Engineer: The target is a DUF35 domain-containing protein from Chloroflexota, and its sequence is MIRAGILVVKETGQKTTIQGEEHRYVRCVLADETNPERRFECRVLDVDDVGVNIGEPIQLQVQKVVTDRRSGVVRFDCTLLPPGE
The starting design is an antibody Fv, with these heavy-chain and light-chain sequences: VH: DVQLQESGPSLVKPSQTLSLTCSVTGDSVTSGEWSWIRKFPGNRLEYMGYVSSGGFKNYNPSLKSRISITRDTSKNQYYLDLNSVTTEDTATYYCANSRSFYWGQGTLVTVSA VL: DIVLTQSPATLSVTPGNSVSLSCRASQSIYQFLHWYQQKSHESPRLLIKYATKLASGIPSRFRGRGRGTRFRLSINSVETEDFGMYFCQQDLAGRYTFGGGTKLEIK

Backbone model:
Amino acid sequence: MIRAGILVVKETGQKTTIQGEEHRYVRCVLADETNPERRFECRVLDVDDVGVNIGEPIQLQVQKVVTDRRSGVVRFDCTLLPPGE
Amino acid sequence: DVQLQESGPSLVKPSQTLSLTCSVTGDSVTSGEWSWIRKFPGNRLEYMGYVSSGGFKNYNPSLKSRISITRDTSKNQYYLDLNSVTTEDTATYYCANSRSFYWGQGTLVTVSA
Amino acid sequence: DIVLTQSPATLSVTPGNSVSLSCRASQSIYQFLHWYQQKSHESPRLLIKYATKLASGIPSRFRGRGRGTRFRLSINSVETEDFGMYFCQQDLAGRYTFGGGTKLEIK
Repeated sequence: MIRAGILVVKETGQKTTIQGEEHRYVRCVLADETNPERRFECRVLDVDDVGVNIGEPIQLQVQKVVTDRRSGVVRFDCTLLPPGE
Repeated sequence: DVQLQESGPSLVKPSQTLSLTCSVTGDSVTSGEWSWIRKFPGNRLEYMGYVSSGGFKNYNPSLKSRISITRDTSKNQYYLDLNSVTTEDTATYYCANSRSFYWGQGTLVTVSA
Repeated sequence: DIVLTQSPATLSVTPGNSVSLSCRASQSIYQFLHWYQQKSHESPRLLIKYATKLASGIPSRFRGRGRGTRFRLSINSVETEDFGMYFCQQDLAGRYTFGGGTKLEIK
């Protein structure tokens, strides 16, 4: 599954632990271009940057969908894709 | 029902640190983007920065060397520290959630000898 | 930084007439533009979110239009309660910015 949108938040230098190993990631929030209230919380794993500036379109390959048990908010764990048309 | 309330001193001396607290009810500081904004005399608004759910901080470059925004998730509060203030920092300070558009009432801080 | 330029700086109007306020962005911000009203000694009040969506509790005489770099706020049949400052604000980039404001005053 591919998640696409306008990059409205980019937070580099994040770290998390997955199965006992530390992973670096970039937190990205993508807004639907048609309905900007629809926002997608994404963690782009094992990169220092996503190569896209805030305000630009981005596409991400979804690897895992996680629901935060406290808030019920859905998060997408992702990897980079080449830019698409 | 979401409410934000600023608290802290109304008078700060030049060169000191201005420290403010935003108390949040009806929402959690562990989610969203929690901001500080100030309004100068003369009706100019300035976005100061935010702290995000993951603890990431994004500051206005003009304040970068002097500003710190932090949070305490156990108290459901977030904070502004502005170092080395001058009279130019006299303003009404607002806390706000940039995703939900809720604002506090604002607190006037005067920087004066 | 994305610069928002509001015009005019001051707009004088007789109650009952209609007005239009302008906000121009230095680069495309799509529809990531919000309008606020601020009266003396009050917090900013959200009027319009995402360029065109009327905020909860705001009278329908307020209307937002625009996308990209050019945005307008219209007030049909201005009421005495509408006088005050109006600000546009963008939240596309992580360094959110405000316009310089338009003062709406009685003619």
Residues are numbered sequentially along each chain. How does this design sit on the target?

Analyst: One caution first: every structure and every outcome here is computed, and no assay has tested any of it. In the model, the target offers a mixed surface, with Ile6, Val8 and Val9 lying among charged residues such as Arg27, Glu33, Glu37, Arg39 and Glu41. The light-chain does much of the work. Tyr30 in CDR-L1 lies against target Ile6 and Glu33 and hydrogen-bonds to the backbone of target Gly55. Its neighbour Gln31 bonds to the backbone of target Glu33, while Phe32 covers target Val8, Ala31 and Pro36. Light-chain Lys49 and Lys53 form salt bridges with target Glu37, and Arg67 forms one with target Glu33. On the heavy-chain, Ser52 and Phe56 in CDR-H2 meet target Glu11, and Arg99 in CDR-H3 rests against target Arg39 despite the matching charge.

Engineer: The first step combines heavy-chain Ser98→Thr, in CDR-H3, with light-chain Gln31→Ile, in CDR-L1. How does the pair fare?

Analyst: It is expected to be a weaker binder than the starting design, which remains the current lead. Heavy-chain Ser98 has no lasting contact with the target to begin with. Light-chain Gln31 has more to lose: its hydrogen bond to the backbone of target Glu33 and its contact with target Pro36. Isoleucine cannot make a side-chain hydrogen bond, which may contribute. The model gives neither new residue a reliable placement, so the blame cannot be divided.

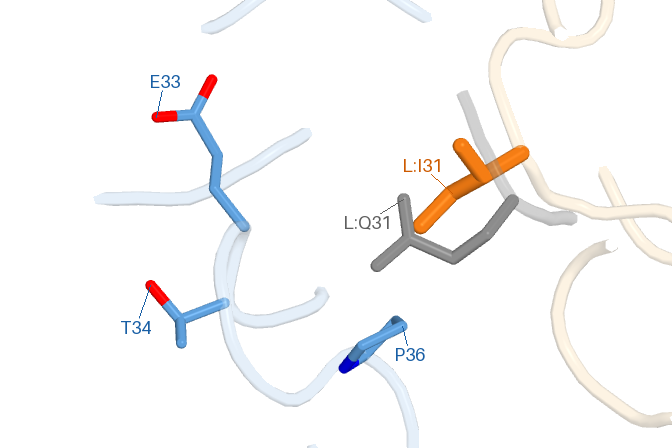
Light-chain Gln31→Ile near target Glu33, Thr34 and Pro36, with the old side chain in gray, the new one in orange and the target's residues in blue. The close-ups each come from a single predicted structure, whose polar contacts are dashed; a bond that most other predictions lack is treated as absent in the text.

Engineer: Next come two heavy-chain changes, Glu33→Tyr in CDR-H1 plus Tyr50→Phe in CDR-H2. Does the larger ring at 33 find a place?

Analyst: Predicted affinity is much lower, and the current lead is unchanged. Before the step, heavy-chain Glu33 only grazes target Val9, and Tyr50 only grazes target Val9 and Glu11. Afterwards neither residue has a dependable position in the model. Such light contacts don't explain so large a drop, and the step cannot say which change matters more.

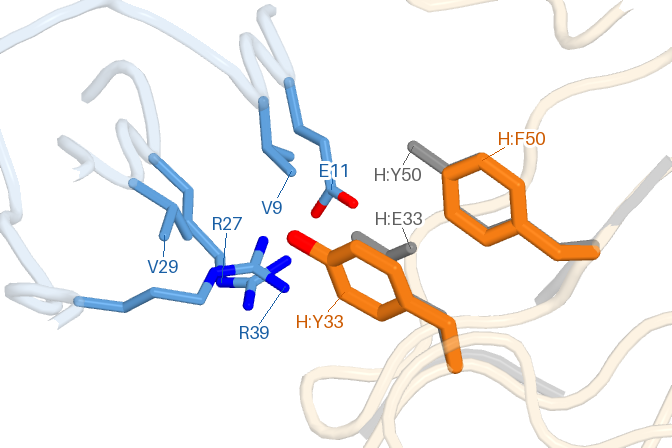
Heavy-chain Glu33→Tyr and Tyr50→Phe, laid onto the earlier design's pose, near target Val9, Glu11, Arg27, Val29 and Arg39.

Engineer: Now light-chain Tyr30→Lys plus Gln31→Ile, both in CDR-L1. The isoleucine is back, this time beside a lysine. What changes?

Analyst: This step comes out far ahead in the prediction, so Lys30 and Ile31 are both carried forward in the current lead. Light-chain Lys30 still lies against target Ile6 and Glu33, though the tyrosine's bond to the backbone of target Gly55 is gone. Ile31 rests against target Glu33 and Pro36. Elsewhere, heavy-chain Ser52 now hydrogen-bonds to target Glu41, and light-chain Tyr50 bonds to the backbone of target Pro36. The salt bridges from light-chain Lys49 and Lys53 to target Glu37 disappear. A positive lysine near the acidic target Glu33 is plausibly favorable, but the two changes arrive together and neither can claim the gain alone.

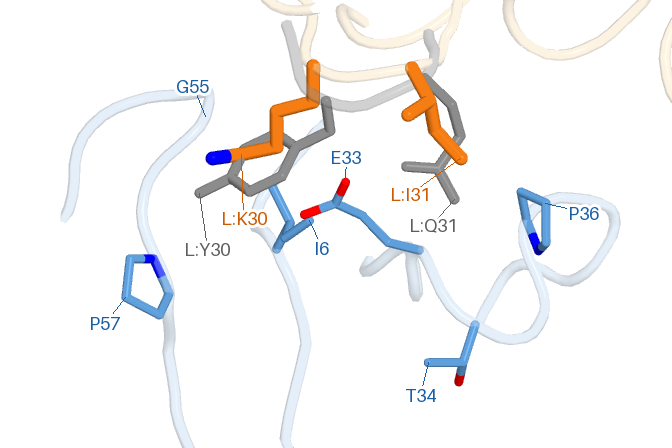
Light-chain Tyr30→Lys and Gln31→Ile near target Ile6, Glu33, Thr34, Pro36, Gly55 and Pro57.

Engineer: The next step joins heavy-chain Phe56→Gln, in CDR-H2, with light-chain Tyr50→Asp, in CDR-L2. Both replace an aromatic ring with something polar. Does the surface accept that?

Analyst: The pair is expected to be a much weaker binder, and it is dropped. In the current lead, heavy-chain Phe56 lies against target Arg27 and Glu41. Light-chain Tyr50 touches target Pro36 and Glu37 as well as bonding to the backbone of Pro36. An aspartate there would bring negative charge towards the acidic Glu37, a likely penalty. With no trustworthy placement for either new side chain, that remains an inference.

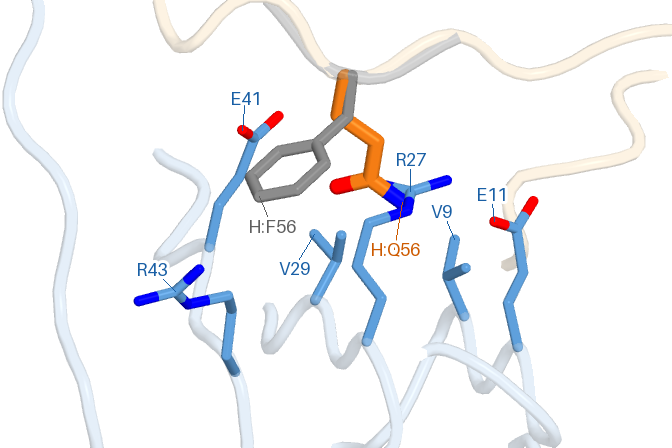
Heavy-chain Phe56→Gln, laid onto the earlier design's pose, near target Val9, Glu11, Arg27, Val29, Glu41 and Arg43.

Engineer: Consider heavy-chain Asn58→Ile, in CDR-H2, plus light-chain Arg95→His, in CDR-L3. One swaps a polar residue for a greasy one, and the other trims a charge. Which way does it go?

Analyst: It comes out ahead in the prediction, clearly though not by the widest kind of margin, and both changes join the current lead. Heavy-chain Asn58 only brushes target Val9 and Arg27, whereas Ile58 settles against Val9. That hydrophobic match probably helps. Nearby, heavy-chain Ser53 gains hydrogen bonds to target Glu41 through both its backbone and its side chain, and Phe56 moves onto Val9 while leaving Glu41. Light-chain residue 95 has no lasting target contact before or after, so the contacts offer no role for the histidine, though they don't rule one out.

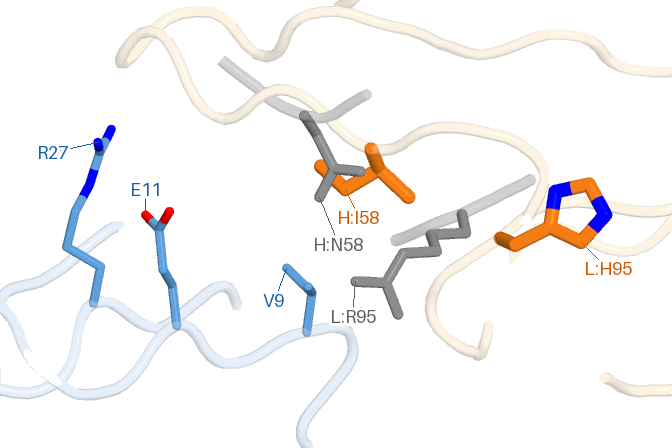
Heavy-chain Asn58→Ile and light-chain Arg95→His near target Val9, Glu11 and Arg27.

Engineer: Two light-chain changes in CDR-L3 follow: Asp91→Asn plus Gly94→Ala. Both are small. Is the effect small too?

Analyst: Predicted affinity is plainly lower, and the current lead holds. Light-chain Asp91 makes a salt bridge with target Arg39 and also a hydrogen bond to it through its own backbone. Asn91 keeps only the backbone bond. Losing the negative charge opposite an arginine is a reasonable explanation. Ala94 preserves the backbone-to-backbone bond with target Val8 and adds contact with Val9, yet that doesn't rescue the pair.

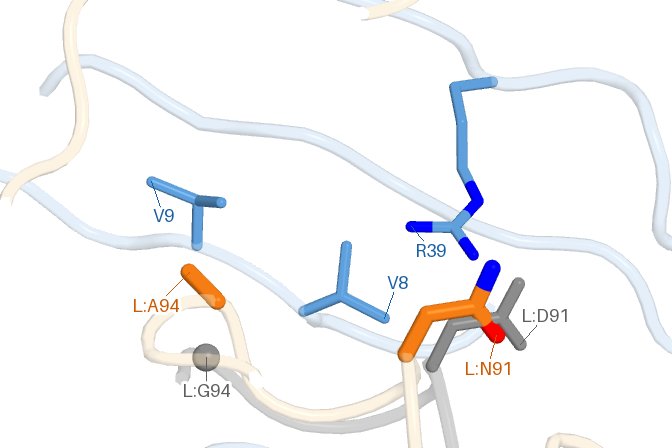
Light-chain Gly94→Ala and Asp91→Asn near target Val8, Val9 and Arg39.

Engineer: What about light-chain Lys30→Asn plus Tyr50→Val? The first alters a residue already carried forward.

Analyst: This one falls far behind in the prediction and is rejected. Light-chain Asn30 gains a hydrogen bond to the backbone of target Gly55 but gives up the contacts with target Ile6 and Glu33. Val50 keeps target Pro36 and loses both Glu37 and the bond to the Pro36 backbone. Across the interface, heavy-chain Ser52 and Ser53 also lose their bonds to target Glu41. Valine lacks tyrosine's ring and polar group, which may account for part of the drop, but the lost lysine could matter as well.

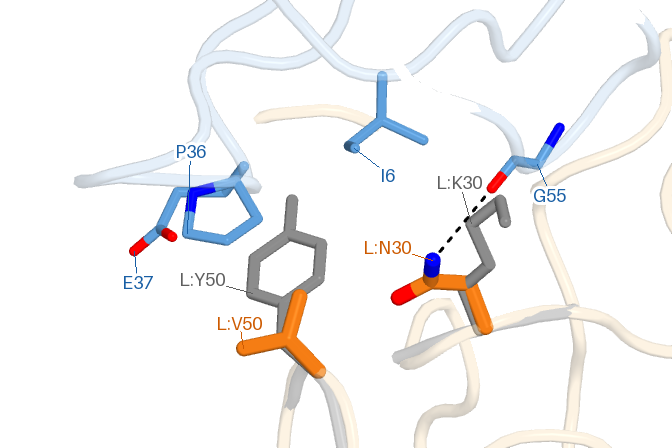
Light-chain Lys30→Asn and Tyr50→Val, with the old binder laid onto the new pose, near target Ile6, Pro36, Glu37 and Gly55.

Engineer: Heavy-chain Phe56→Glu now comes with light-chain Phe32→Tyr. The tyrosine adds only a hydroxyl group. How does the pair do?

Analyst: It is expected to be a much weaker binder, so nothing carries over. Heavy-chain Phe56 lies against target Val9, Arg27, Cys28 and Val29. Light-chain Phe32 covers target Ala31, Glu33 and Pro36. Glutamate brings charge to a partly hydrophobic patch, a probable mismatch despite Arg27 nearby. The model places neither replacement with confidence, so the tyrosine's share is unknown.

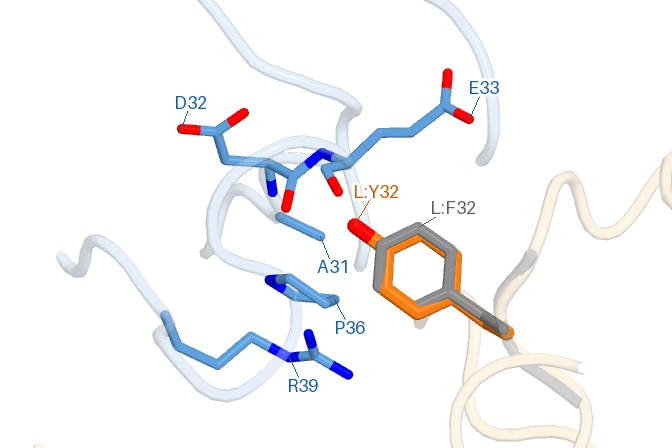
Light-chain Phe32→Tyr, laid onto the earlier design's pose, near target Ala31, Asp32, Glu33, Pro36 and Arg39.

Engineer: The same light-chain Phe32→Tyr returns, now with light-chain Leu92→Phe in CDR-L3. Does a different partner help?

Analyst: No, predicted affinity is again much lower, and the current lead stands. This time the contacts are readable. Light-chain Tyr32 keeps target Pro36 but loses Ala31 and Glu33. Phe92 holds target Ile6 and adds Gly55, while light-chain Lys30 gains a salt bridge with target Glu33. Those gains don't offset the loss. The added polar group at 32 may suit this site poorly, though the bulkier residue at 92 could also contribute.

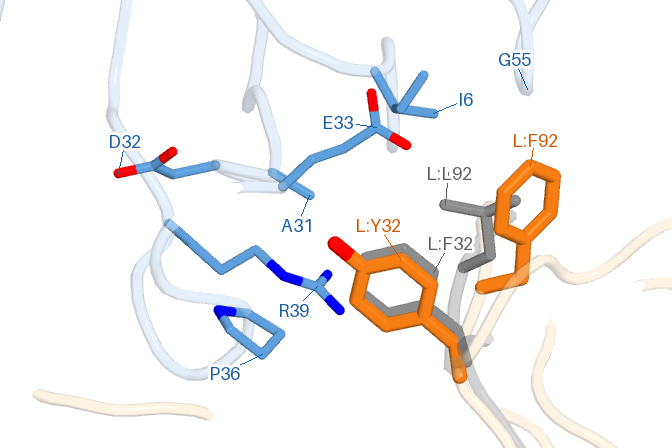
Light-chain Phe32→Tyr and Leu92→Phe near target Ile6, Ala31, Asp32, Glu33, Pro36, Arg39 and Gly55.

Engineer: Heavy-chain Glu33→Tyr is also back, joined by light-chain Phe32→Val. That keeps position 32 hydrophobic but makes it smaller. What is the result?

Analyst: The pair lands far behind the current lead in the prediction. In this lead, heavy-chain Glu33 forms a salt bridge with target Arg39, and Tyr33 merely skims target Val29 and Arg39. Light-chain Val32 retains target Pro36 but not Ala31 or Glu33. The lost opposite-charge pairing and the smaller side chain are both plausible causes, and the step doesn't separate them.

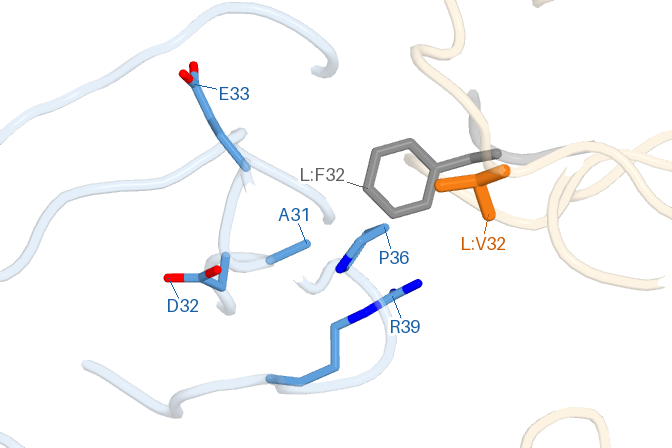
Light-chain Phe32→Val near target Ala31, Asp32, Glu33, Pro36 and Arg39.

Engineer: Next is heavy-chain Arg99→Pro plus light-chain Leu92→Glu. The first removes a positive charge that sits near target Arg39. Is that a relief?

Analyst: Not in the prediction: the step is expected to be a much weaker binder and is set aside. Heavy-chain Arg99 rests against target Arg39 despite the shared charge, and light-chain Leu92 lies against target Ile6. A charged glutamate is a poor match for that isoleucine, which may explain some of the loss. Neither new residue has a settled position, so proline's effect stays unresolved.

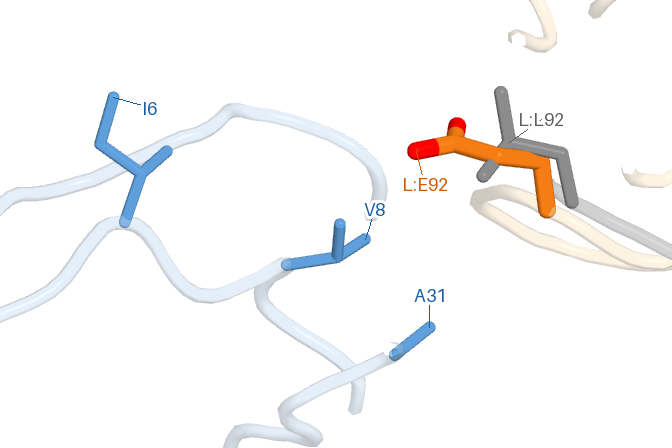
Light-chain Leu92→Glu near target Ile6, Val8 and Ala31.

Engineer: Heavy-chain Phe56→Tyr and light-chain Ile31→Leu are both conservative changes. Are they tolerated together?

Analyst: They are not; predicted affinity drops by a large amount. Heavy-chain Tyr56 still touches target Arg27 and gains Glu41, but it leaves Val9, Cys28 and Val29. Light-chain Leu31 loses its lasting contact with target Glu33 and Pro36. The tyrosine's extra polarity may fit the hydrophobic part of the patch less well, but either change could be responsible. The current lead is kept.

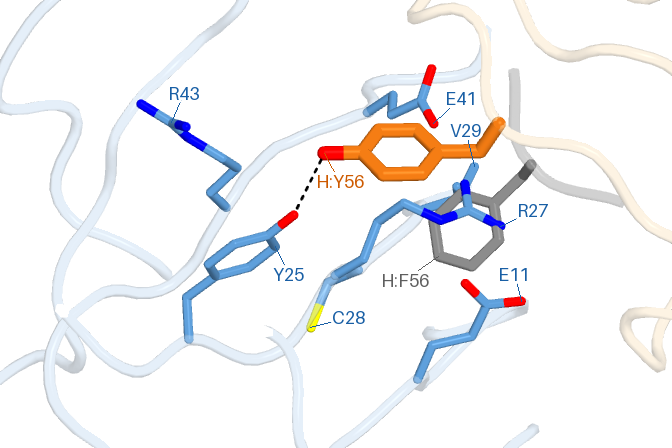
Heavy-chain Phe56→Tyr near target Glu11, Tyr25, Arg27, Cys28, Val29, Glu41 and Arg43.

Engineer: Light-chain Ile31→Gln restores the starting residue, alongside heavy-chain Ser100→Thr in CDR-H3. Does the original glutamine work in the new setting?

Analyst: The step comes out behind in the prediction, by a plain margin, and isoleucine stays. Light-chain Gln31 only skims target Glu33 and Pro36, where Ile31 has firmer contact. Light-chain Lys30 and Phe32 also lose touch with Glu33. Isoleucine's hydrophobic side chain may suit Pro36 better. Heavy-chain residue 100 has no lasting target contact in either version.

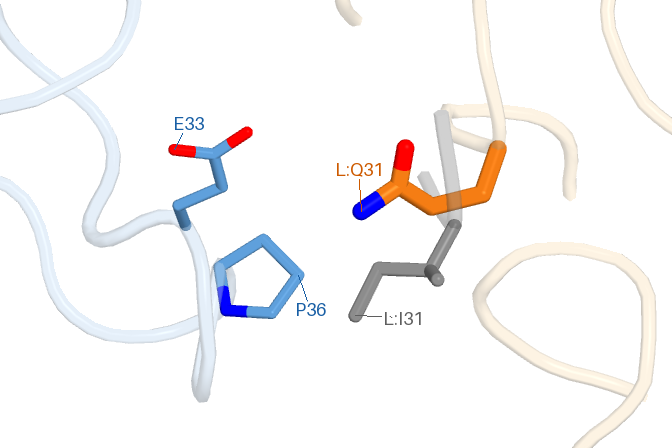
Light-chain Ile31→Gln near target Glu33 and Pro36.

Engineer: Now for heavy-chain Thr30→Tyr, in CDR-H1, plus Ser53→Asn, in CDR-H2. Does either move the prediction?

Analyst: Together they leave it about level, so the current lead is retained. Heavy-chain Tyr30 makes firmer contact with target Ser71 than threonine does. Asn53 keeps the backbone hydrogen bond to target Glu41 but loses the side-chain one. A small gain and a small loss may cancel.

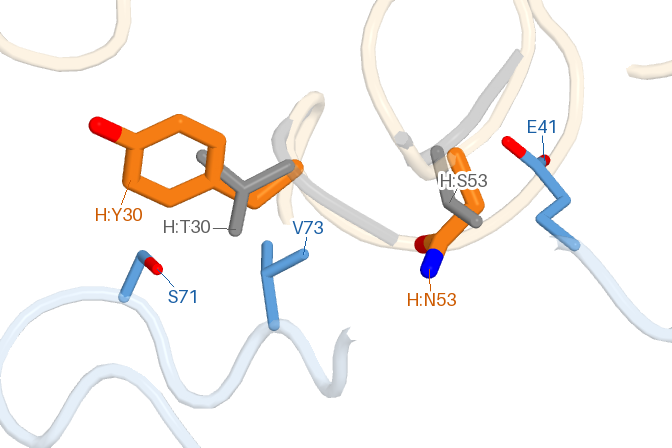
Heavy-chain Ser53→Asn and Thr30→Tyr near target Glu41, Ser71 and Val73.

Engineer: Heavy-chain Gly54→Asp is paired with light-chain Asp91→Asn, seen earlier with another partner. Could the new aspartate find a positive partner?

Analyst: It does, yet the pair is expected to be a weaker binder and is not adopted. Heavy-chain Asp54 forms a salt bridge with target Arg27 but also sits close to the acidic Glu41, losing glycine's backbone bond to it. That repulsion probably costs something. Light-chain Asn91 again forfeits the salt bridge with target Arg39, so both changes remain suspects.

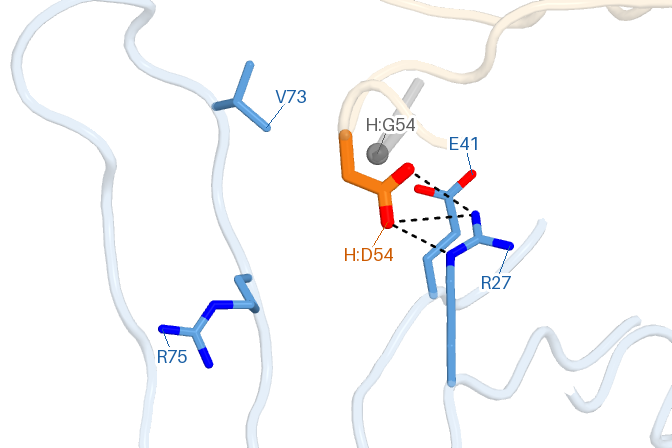
Heavy-chain Gly54→Asp near target Arg27, Glu41, Val73 and Arg75.

Engineer: And heavy-chain Arg99→Phe plus light-chain Ile31→Val?

Analyst: Predicted affinity is much lower, and the current lead survives. Heavy-chain Phe99 keeps target Arg39 and even adds Glu37, so its contacts don't explain the fall. Light-chain Val31 only grazes target Glu33 and loses Pro36, perhaps because it is smaller than isoleucine. That alone may not account for the size of the drop.

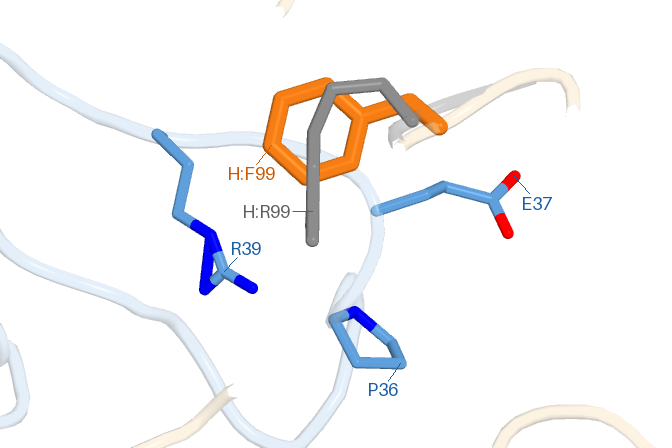
Heavy-chain Arg99→Phe near target Pro36, Glu37 and Arg39.

Engineer: Which design finishes best, and what does this target want from a binder?

Analyst: The best is the design with light-chain Lys30, Ile31 and His95 and heavy-chain Ile58, predicted to bind far more strongly than the start. Its sequences are VH: DVQLQESGPSLVKPSQTLSLTCSVTGDSVTSGEWSWIRKFPGNRLEYMGYVSSGGFKIYNPSLKSRISITRDTSKNQYYLDLNSVTTEDTATYYCANSRSFYWGQGTLVTVSA VL: DIVLTQSPATLSVTPGNSVSLSCRASQSIKIFLHWYQQKSHESPRLLIKYATKLASGIPSRFRGRGRGTRFRLSINSVETEDFGMYFCQQDLAGHYTFGGGTKLEIK

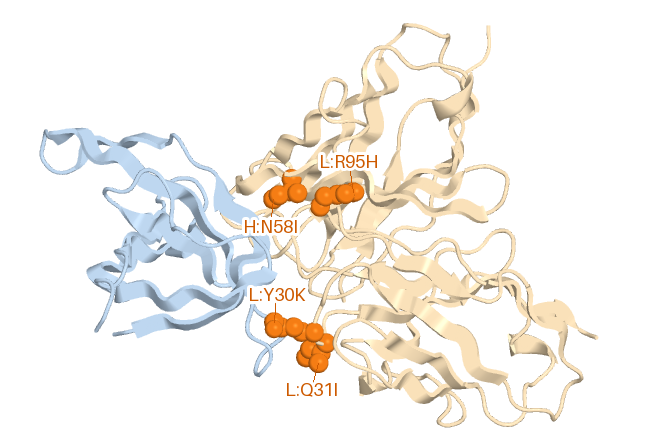
The whole final complex, with the target in pale blue, the binder in pale orange and the side chains that differ from the start as orange spheres.

Analyst: The predictions favor hydrophobic side chains where the target shows its own. Light-chain Phe32 is best kept, since tyrosine and valine both accompany large losses. Heavy-chain Phe56 looks similar: glutamine, glutamate and tyrosine all fare badly there. Heavy-chain Ile58 suits target Val9, and light-chain Leu92 suits target Ile6. At light-chain 31, isoleucine is favored beside Lys30, while leucine, valine and glutamine trail.

Charge needs matching. The predictions favor light-chain Lys30 near target Glu33, and both light-chain Asp91 and heavy-chain Glu33 opposite target Arg39. They advise against adding acid near target Glu41 or Glu37. Light-chain Tyr50 and heavy-chain Arg99 are also worth keeping, although the reason for the arginine is unclear. Heavy-chain 30 and 53 look more forgiving.

Every step joins two changes, so these are leanings about positions, not isolated effects.